# Side-chain swaps in an antibody Fv against an IrrE N-terminal-like domain protein

The binder covered a largely helical surface, with adjoining loops, on an IrrE N-terminal-like domain-containing protein from Campylobacterales. Leucine, isoleucine and alanine side chains made up the nonpolar parts of this surface, with charged and polar residues around them. All structures and binding outcomes described here were computed, and none was measured.

Target sequence, possibly a single domain of the protein: MKYKEIKNKTPYEILEMLELKEAPFNPFDIARKLNIKVLTTLDFDKLDTEGQISVNDEGEPVIWINPIKSETRQRFTLAHELGHLANDILPSIDNPIIDRYETLYRTNTYGGKETKANQFAAQLLMPLKQVEDFIGECREKKSNLSAKEAIEMIAAKFEVSKQAVFHRLKNLGLIAFDYKFPF

Starting Fv: VH: QVQLQQSGPRLVRPSQTLSLTCAISGDSVNNPKVEWSWIRQSPSRGLEWLGRTFYYEDWINDYAVSVKSRITVNPDTSRNQFTLQLNSVTPEDTALYYCARSQRSGIDRPYRPFDYWGQGTLVTVSS VL: QSALTQPASVSGSPGQSITISCTGTSSDIGKDWDVNWYQQHPDKAPKVLLYEVSKRPSGVSSRFSGSKSGNTASLTISGLQAEDQADYHCSSFASVRRIVFGGGTKLTVL

Here is the predicted structure of the unmutated complex.
């Protein structure tokens, strides 16, 4: 399976294409299945950088993930960079803006593309159907499941941070808009 | 104003498929803030929730355990409707069938009341 | 078999108060917030009477009130009127998006 096949694909389509149906959805495994080079070498000039995507001399994408970040942060960052590859870089591969996207996405700049990449990451790591099914499974074990308990159980099952689960559930309308982060 | 208009056959033979349609006006079947359900009523079992469909990022279906192996609820955005298909019916499936709308459920409020109902369709399952 | 138990019938005279009970297991009705009540007149679809145990939708008379203690929810109708003659259904969330109903109560106004 080659990385070019994810061009303009949604997270759901990528998971289906790779036949990945059960949480956790490991973005390092996804990148490996797509033949995408991922580097986790320590870089003292980039201690505050989450990750980046660049193009090697052969025109192939290379994603660097900062190894000092937590495992859940690294997973989210990699899924975020996969979003940029699918929706920003591959669609514009014959366009000289690749360097601009690389710079933009590494510098914490604001914009709709960063918001879409975060949504892509959340959807890839926490797909709605599998989250809904898992909440149902949790309720079979505990009939009075609270939102705080659901966040803890989803974070463990999907191998993501509680903060990422909290934001995902709010965006899905599965917890109230004004629900405060309970941790 | 939201209105739900039901249609479908009133008589179905045992082992066949019961198929009903709920047409929606005043709302959209893919409205992400609401859910669309089928509910039936019989003298012996009272009201019985059968299943729902809703759209948020993708279509989700959720079915009652008692009918899960036989039921399909299908949304149709082009006609703004949703259908019930219940396979392999028996006389015990004879009931008054309703479609209904509710607000989208959440973890802290997993059951929102059904605020709009169709007019009901009495389906008899008999040879 | 209904997951929630209601009396099959209740009767009262105009002006009286009556109460309809709804009881189930803690897994079926033990939560403090997700009991709904529906009123159903003959040959009509049910309509929401109360939600979240005691909340009234717009247009529902304050004569209708709800409460819950443990695994028993109660609907109280004060100042009973002829038009209150109907079937009353309680409903709750039991598990895994499962919605359960009581067997229904037929209210007769004498």
């Amino acid at each position: 399976m080659k990385y070019k096949e994810i061009k303009n694909k949604t997270p759901y389509e990528i998971l289906e294409m790779l036949e990945l149906k059960e949480a956790p959805f490991n973005p390092f495994d996804i990148a490996r299945k797509l033949n995408i080079k991922v580097l986790t070498t320590l870089d003292f000039d980039k201690l505050d950088t989450e990750g980046q995507i660049s193009v090697n001399d052969e025109g192939e994408p290379v994603i660097w993930i900062n190894p000092i970040k937590s495992e859940t942060r690294q997973r989210f960052t990699l899924a975020h960079e996969l979003g940029h590859l699918a929706n920003d870089i591959l669609p514009s591969i014959d366009n000289p803006i690749i360097d601009r996207y690389e710079t933009l996405y590494r510098t914490n700049t604001y914009g709709g593309k960063e918001t879409k990449a975060n949504q892509f990451a959340a959807q890839l790591l926490m797909p709605l159907k599998q989250v809904e099914d898992f909440i149902g499974e949790c309720r079979e074990k505990k009939s009075n499941l609270s939102a705080k308990e659901a966040i803890e159980m989803i974070a463990a099952k999907f191998e993501v941070s509680k903060q990422a689960v909290f934001h995902r559930l709010k965006n899905l309308g599965l917890i109230a808009f004004d629900y405060k982060f309970p941790f | 104003q939201v209105q739900l208009q039901q249609s479908g056959p009133r008589l179905v033979r045992p082992s066949q498929t019961l198929s009903l349609t709920c047409a929606i006006s005043g709302d959209s079947v893919n409205n992400p803030k609401v859910e669309w359900s089928w509910i039936r009523q019989s003298p012996s079992r009272g009201l019985e929730w059968l299943g729902r469909t809703f759209y948020y990022e993708d279509w989700i279906n959720d079915y009652a355990v008692s009918v899960k192996s036989r039921i399909t609820v299908n949304p149709d955005t082009s006609r703004n409707q949703f259908t019930l298909q219940l396979n392999s019916v028996t006389p015990e499936d004879t009931a008054l069938y309703y479609c209904a709308r509710s607000q989208r459920s959440g973890i802290d409020r997993p059951y929102r009341p059904f605020d709009y109902w169709g007019q009901g369709t009495l389906v008899t399952v008999s040879s | 078999q209904s997951a929630l138990t209601q009396p099959a019938s209740v009767s009262g005279s105009p002006g009286q108060s009556i109460t309809i009970s709804c009881t189930g297991t803690s897994s079926d009705i033990g939560k403090d917030w997700d009991v709904n009540w529906y009123q159903q007149h003959p040959d009509k679809a049910p309509k929401v009477l109360l939600y979240e145990v005691s909340k009234r939708p717009s247009g529902v008379s304050s004569r209708f009130s709800g409460s819950k203690s443990g695994n028993t929810a109660s609907l109280t109708i004060s100042g009973l009127q002829a038009e209150d003659q109907a079937d009353y259904h309680c409903s709750s969330f039991a598990s895994v998006r499962r919605i359960v109903f009581g067997g229904g109560t037929k209210l007769t106004v004498l």

Binder residues carry the prefix VH or VL, and residues without a prefix belong to the target. Numbering runs sequentially along each chain and follows no antibody scheme. Each mutant was built on and compared with the best design up to that point, called the reference, which at first was the starting Fv.

1. With VL Phe93→Gly, predicted binding came out far weaker than for the reference. The ring of this CDR-L3 residue had rested against Arg139, and without it the Fv could not be placed on the target with confidence. Glycine offers no side chain for packing and also loosens a loop, so either effect may have contributed. The phenylalanine was kept.

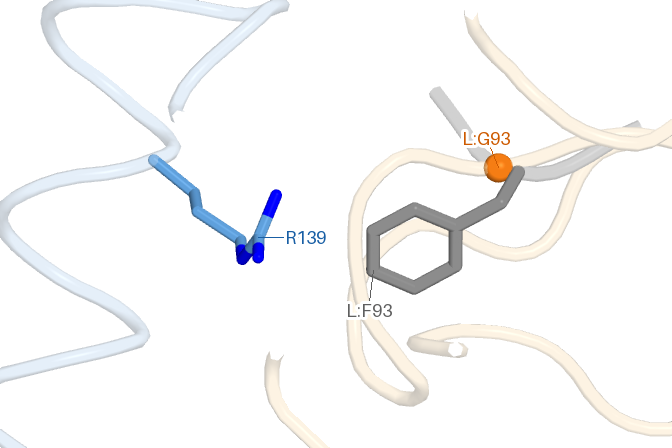
VL Phe93→Gly beside Arg139, with the old side chain in gray, the new one in orange and the target in blue, as in all close-ups. Only one of the repeated predictions is pictured each time, with dashes for its possible hydrogen bonds; the text follows the consensus of the predictions, so the two can differ.

2. The mutant combining VH Asp58→Ile and VH Asp108→Glu far outperformed the reference in modelled binding. Both aspartates had only grazed the target. In CDR-H2, VH Ile58 now packed against the ring of Tyr12. In CDR-H3, VH Glu108 lay along Ser146 and Ala147 and hydrogen-bonded to the Ala147 backbone, which its extra methylene presumably brought within reach. The backbone of VH Gly106 also gained a hydrogen bond to Arg139. The credit could not be divided between the swaps, and both were carried into the new reference.

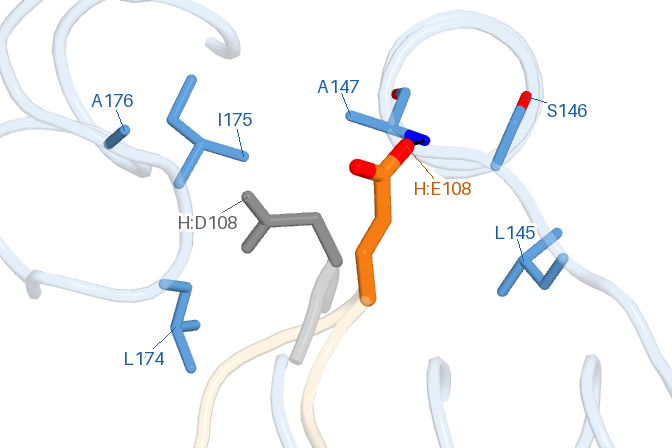
VH Asp108→Glu with Leu145, Ser146, Ala147, Leu174, Ile175 and Ala176.

3. Given VH Glu57→Ser, the Fv was predicted to bind much worse. This CDR-H2 glutamate had formed a salt bridge with Arg168 and had both packed against and hydrogen-bonded to Tyr12 and Gln123. Serine, short and uncharged, kept only a glancing contact with Gln123. New contacts elsewhere, including a salt bridge from VH Arg104 to Glu132, apparently could not replace that polar network, and the swap was dropped.

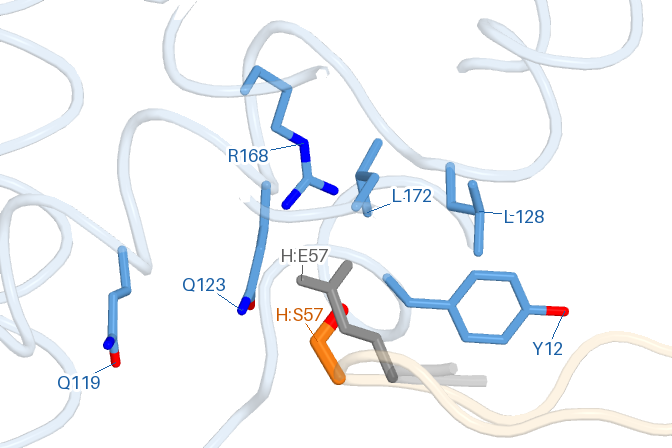
VH Glu57→Ser among target residues including Tyr12, Gln123 and Arg168.

4. Set against the reference, VH Glu108→Ile was computed to be far worse. Isoleucine lost the packing on Ser146 and Ala147 and the hydrogen bond to the Ala147 backbone, and it merely brushed Arg139. A branched hydrocarbon has no way to bond with a backbone amide, which probably accounted for much of the loss. The glutamate stayed.

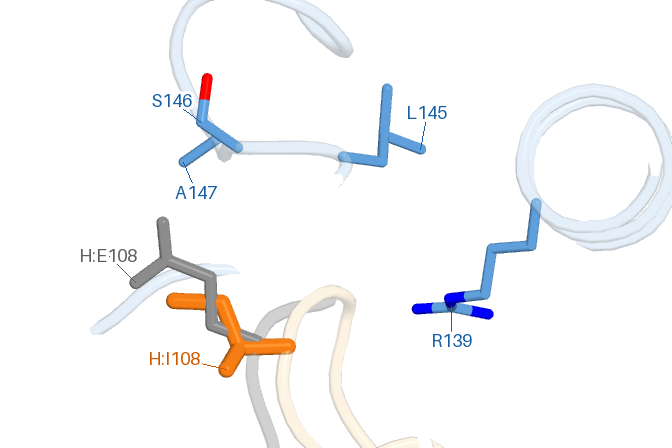
VH Glu108→Ile with Arg139, Leu145, Ser146 and Ala147.

5. The binder bearing VH Arg104→Met fell far short of the reference in predicted binding. The CDR-H3 arginine had donated a hydrogen bond to the backbone of Leu172, something methionine cannot do despite its length. That was a plausible cause, but the mutant gave no reliable model of the complex in which to check it. The arginine was retained.

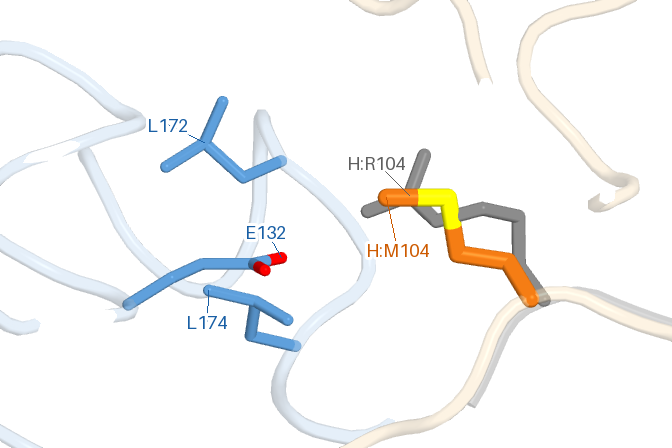
VH Arg104→Met with Glu132, Leu172 and Leu174.

6. For VH Phe54→Tyr together with VH Glu108→Leu, binding was expected to fall steeply. VH Tyr54, in CDR-H2, hydrogen-bonded to Glu132, while VH Leu108 left Ser146 and Ala147 for the nonpolar Ile135 and Ala150. The Fv shifted on the target and gained VL contacts with Asp133, Ser143 and Asn144. It lost the salt bridge from VH Arg52 to Glu132, the packing of VH Ile60 on Lys129 and the backbone hydrogen bond from VH Gly106 to Arg139. The resemblance to mutant 4 made the leucine a suspect, though this pair alone could not establish that. Neither swap was kept.

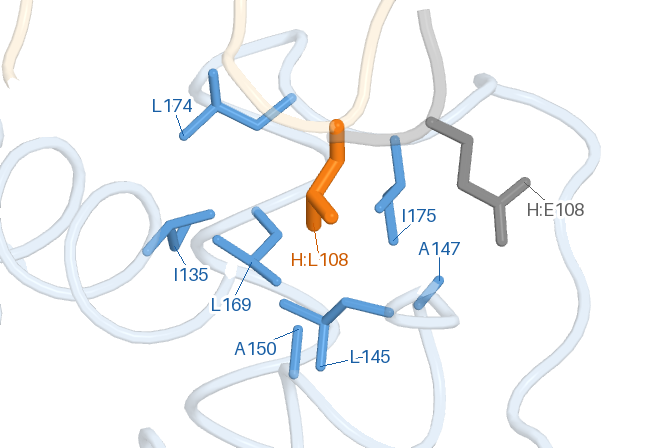
VH Glu108→Leu among target residues including Ile135, Ala147 and Ala150.

7. With VH Glu57→Asp, modelled binding came out weaker than for the reference. Aspartate preserved the salt bridge to Arg168 and the hydrogen bonds to Tyr12 and Gln123, but it no longer packed against Gln123. VH Ile58 picked up a contact with Leu128. The penalty was smaller than for serine, suggesting that the carboxylate did much of the work and the length of glutamate improved its fit. The reference was unchanged.

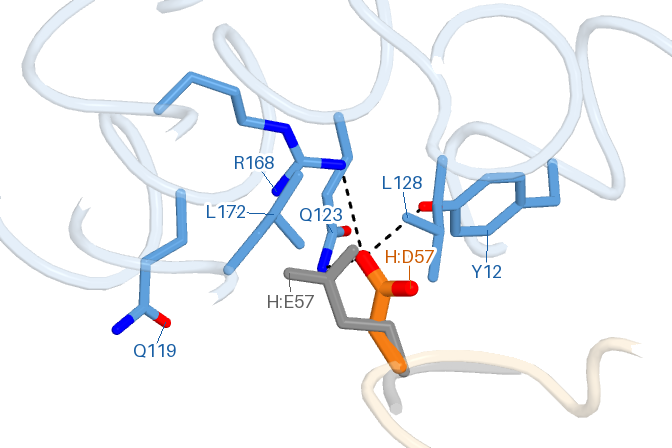
VH Glu57→Asp among target residues including Tyr12, Gln123 and Arg168.

8. Predicted binding of the mutant with VH Tyr56→Val and VL Asp32→Tyr surpassed that of the reference. In CDR-H2, valine kept the packing on Leu172 while giving up the tyrosine's contacts with Asn171, including a hydrogen bond to its backbone. In CDR-L1, where the aspartate had made no lasting contact, VL Tyr32 lightly touched Arg139 and Asn144. VH Arg104 also gained a salt bridge to Glu132. These contacts did not clearly explain the gain or assign it to either swap. Both went into the new reference.

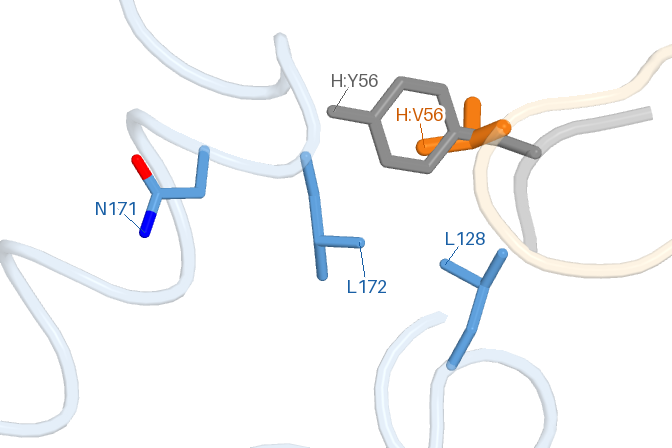
VH Tyr56→Val with Leu128, Asn171 and Leu172.

9. Once given VH Gly106→Thr, the Fv was predicted to bind better. This CDR-H3 position kept its backbone hydrogen bond to Arg139 and now had a side chain lying against Leu174. Threonine probably helped by covering nonpolar surface that glycine had left open, and it may also have steadied the loop. This mutant became the reference.

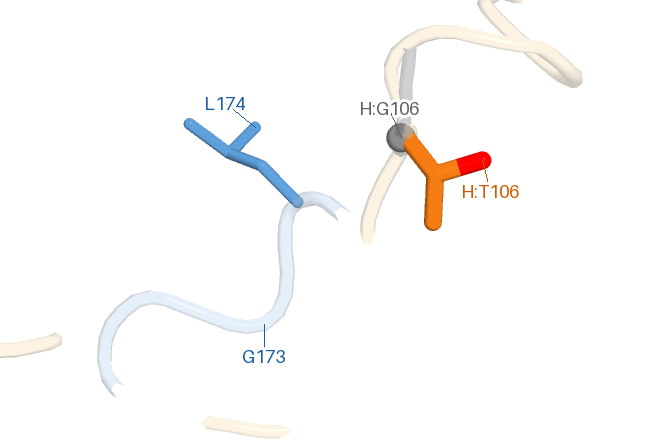
VH Gly106→Thr beside Gly173 and Leu174.

10. Compared with the reference, VH Ile60→Val was computed to be about equivalent. The CDR-H2 isoleucine had spanned Leu128 and Lys129, whereas the shorter valine reached only Leu128. The contact with Lys129 therefore seemed to add little. With no gain from the swap, the isoleucine stayed.

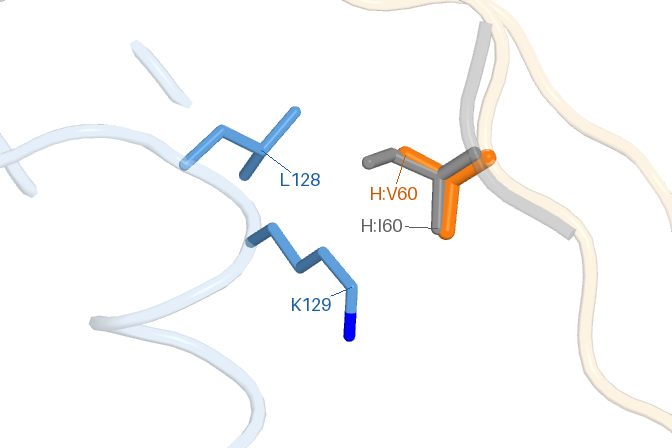
VH Ile60→Val beside Leu128 and Lys129.

11. The binder bearing VH Asn30→Ser and VL Trp33→Tyr performed like the reference in the predictions. These positions, in CDR-H1 and CDR-L1 respectively, made no persistent contact with the target before or after the swaps. That fitted the neutral result, and neither swap was carried forward.

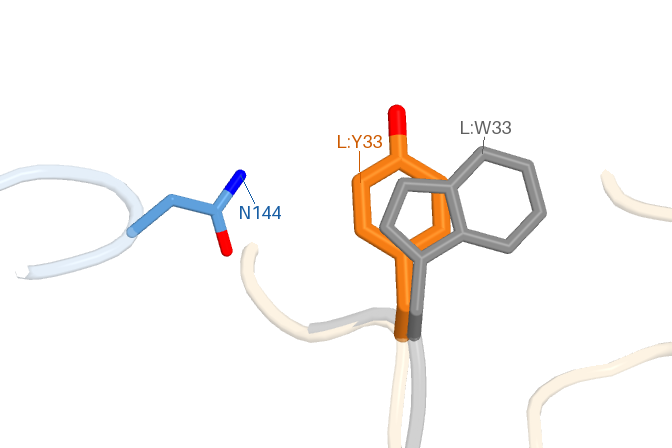
VL Trp33→Tyr, from the double mutant, shown with Asn144.

12. For VL Trp33→Tyr alone, binding was expected to hold. Neither aromatic side chain engaged the target steadily. VH Ile107 lost its packing on Leu169, with no evident cost. The result argued against two opposing effects having cancelled in mutant 11, and the tryptophan remained.

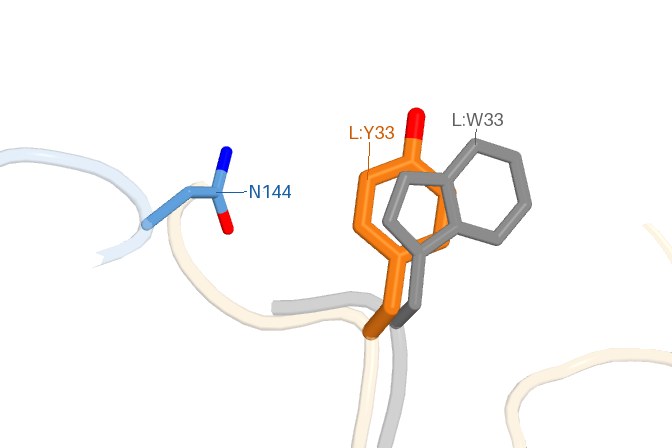
VL Trp33→Tyr as a single swap, shown with Asn144.

13. With VH Phe54→Tyr, predicted binding came out about equal to that of the reference. The phenylalanine had only skimmed Glu132, and the added hydroxyl hydrogen-bonded to it, but VH Arg52 lost its salt bridge to the same glutamate. One polar partner seemed simply to have replaced another. New contacts from VH Val56 to Leu128 and from the VL Val96 backbone to Glu140 brought no net gain, and the swap was not kept. Although the reference had since changed, this result pointed further toward VH Leu108 as the liability in mutant 6.

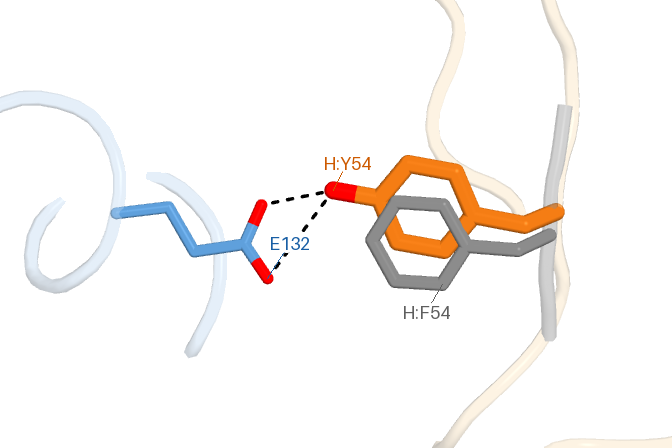
VH Phe54→Tyr beside Glu132.

14. The mutant pairing VH Phe54→Tyr with VH Glu108→Asp underperformed the reference in modelled binding. VH Tyr54 again bonded to Glu132 as the VH Arg52 salt bridge disappeared. VH Asp108 lost hold of Ser146 and Ala147 and just reached Leu145. In addition, VH Ile107 came away from Leu169, and VL Arg97 sat near the like charge of Lys129. Since the tyrosine alone had been neutral, the aspartate was the likely cause: it had the same charge as glutamate but appeared too short to reach the Ala147 backbone. Both swaps were dropped.

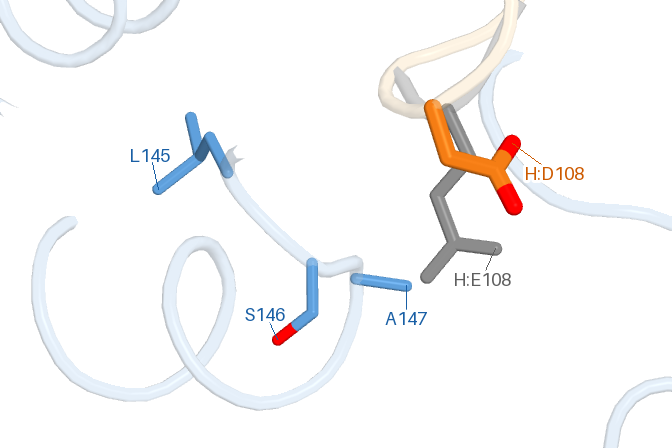
VH Glu108→Asp with Leu145, Ser146 and Ala147.

15. Given VH Ser105→Gly and VL Trp33→Tyr, the Fv was predicted to bind much as before. In CDR-H3, serine and glycine alike made only marginal contact with Gly173 and Leu174, and VL Tyr33 came just within range of Asn144. Nothing substantial was added to the interface or taken from it, and the reference stood.

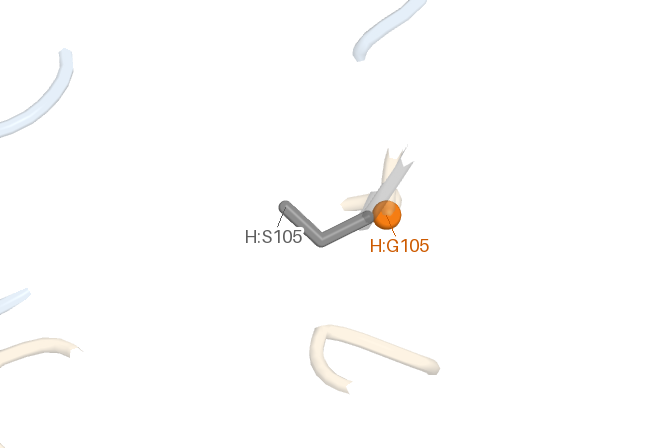
VH Ser105→Gly, from the double mutant, with no target residue near enough to draw.

16. On its own, VH Ser105→Gly was computed to be on a par with the reference. The faint contacts with Gly173 and Leu174 persisted, and VL Tyr32 settled against Arg139 without evident benefit. The serine side chain appeared dispensable, even though its neighbours on both sides had responded to swaps. The glycine was not adopted.

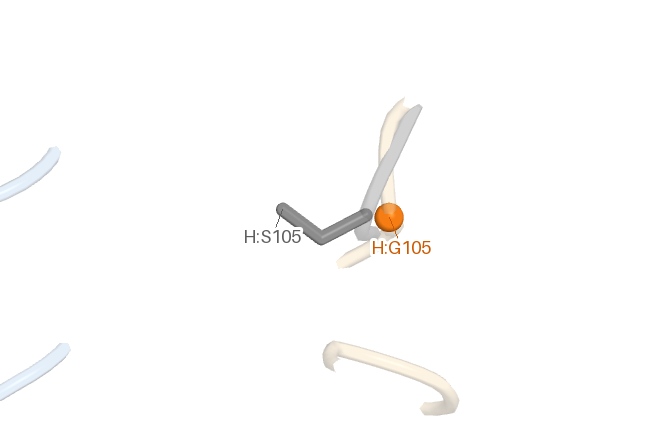
VH Ser105→Gly as a single swap, with no target residue near enough to draw.

17. The binder bearing VL Tyr32→Gly roughly matched the reference in predicted binding. A light touch on Arg139 gave way to one on Asn144, while the adjacent VL Trp33 packed against Arg139. The tyrosine ring thus seemed unnecessary, so the gain in mutant 8 may have come from VH Val56 or from the removal of VL Asp32. The reference kept its tyrosine.

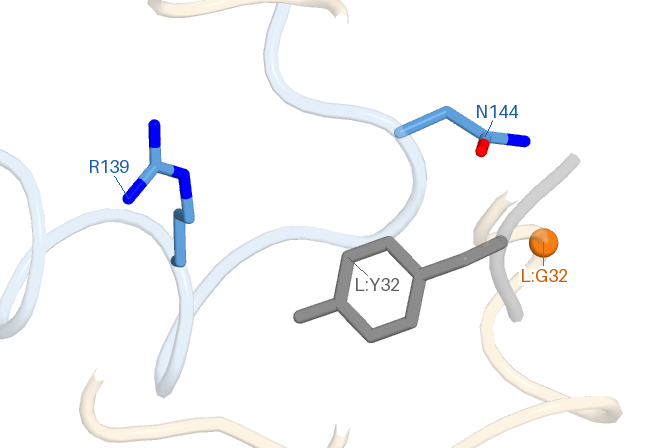
VL Tyr32→Gly with Arg139 and Asn144.

The best design overall was mutant 9, which was predicted to bind far better than the starting Fv and had a confidently modelled interface. It carried VH Tyr56→Val, VH Asp58→Ile, VH Gly106→Thr, VH Asp108→Glu and VL Asp32→Tyr.

Final Fv: VH: QVQLQQSGPRLVRPSQTLSLTCAISGDSVNNPKVEWSWIRQSPSRGLEWLGRTFYVEIWINDYAVSVKSRITVNPDTSRNQFTLQLNSVTPEDTALYYCARSQRSTIERPYRPFDYWGQGTLVTVSS VL: QSALTQPASVSGSPGQSITISCTGTSSDIGKYWDVNWYQQHPDKAPKVLLYEVSKRPSGVSSRFSGSKSGNTASLTISGLQAEDQADYHCSSFASVRRIVFGGGTKLTVL

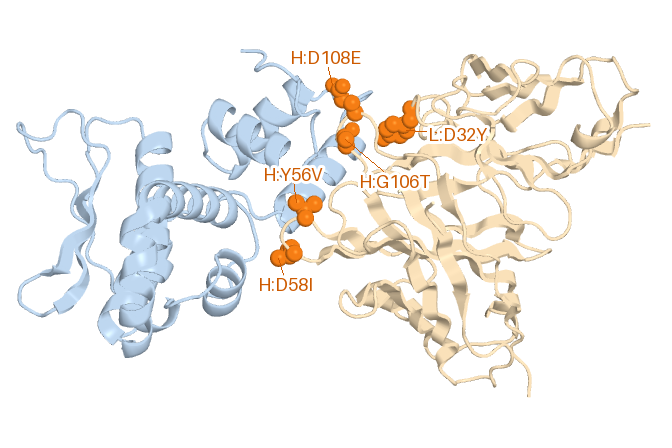
The whole final complex, with the target in pale blue, the binder in pale orange and the side chains that differ from the start as orange spheres.

Against this target, the predictions favored a binder anchored through CDR-H2 and CDR-H3, with a glutamate in each. VH Glu57 met Tyr12, Gln123 and Arg168, and VH Glu108 reached the backbone of Ala147. Both positions appeared to need length as well as a carboxylate. The predictions also favored keeping VH Arg104 as a hydrogen-bond donor to the Leu172 backbone and VL Phe93 as an aromatic partner for Arg139, and placing threonine at VH 106 against Leu174.

Aliphatic side chains supplied much of the remaining packing. VH Ile107, which was never swapped, sat among Ile135, Leu145, Ala150, Leu169 and Leu174. VH Val56 lay on Leu172 and VH Ile58 on Tyr12, although neither was tested alone, and either isoleucine or valine served at VH 60. The swaps tried at VH 30, VH 54, VH 105 and VL 33 made little predicted difference, nor did removing the ring at VL 32. The predictions disfavored shortening either glutamate, putting a hydrocarbon side chain at VH 108, replacing VH Arg104 with methionine and reducing VL Phe93 to glycine.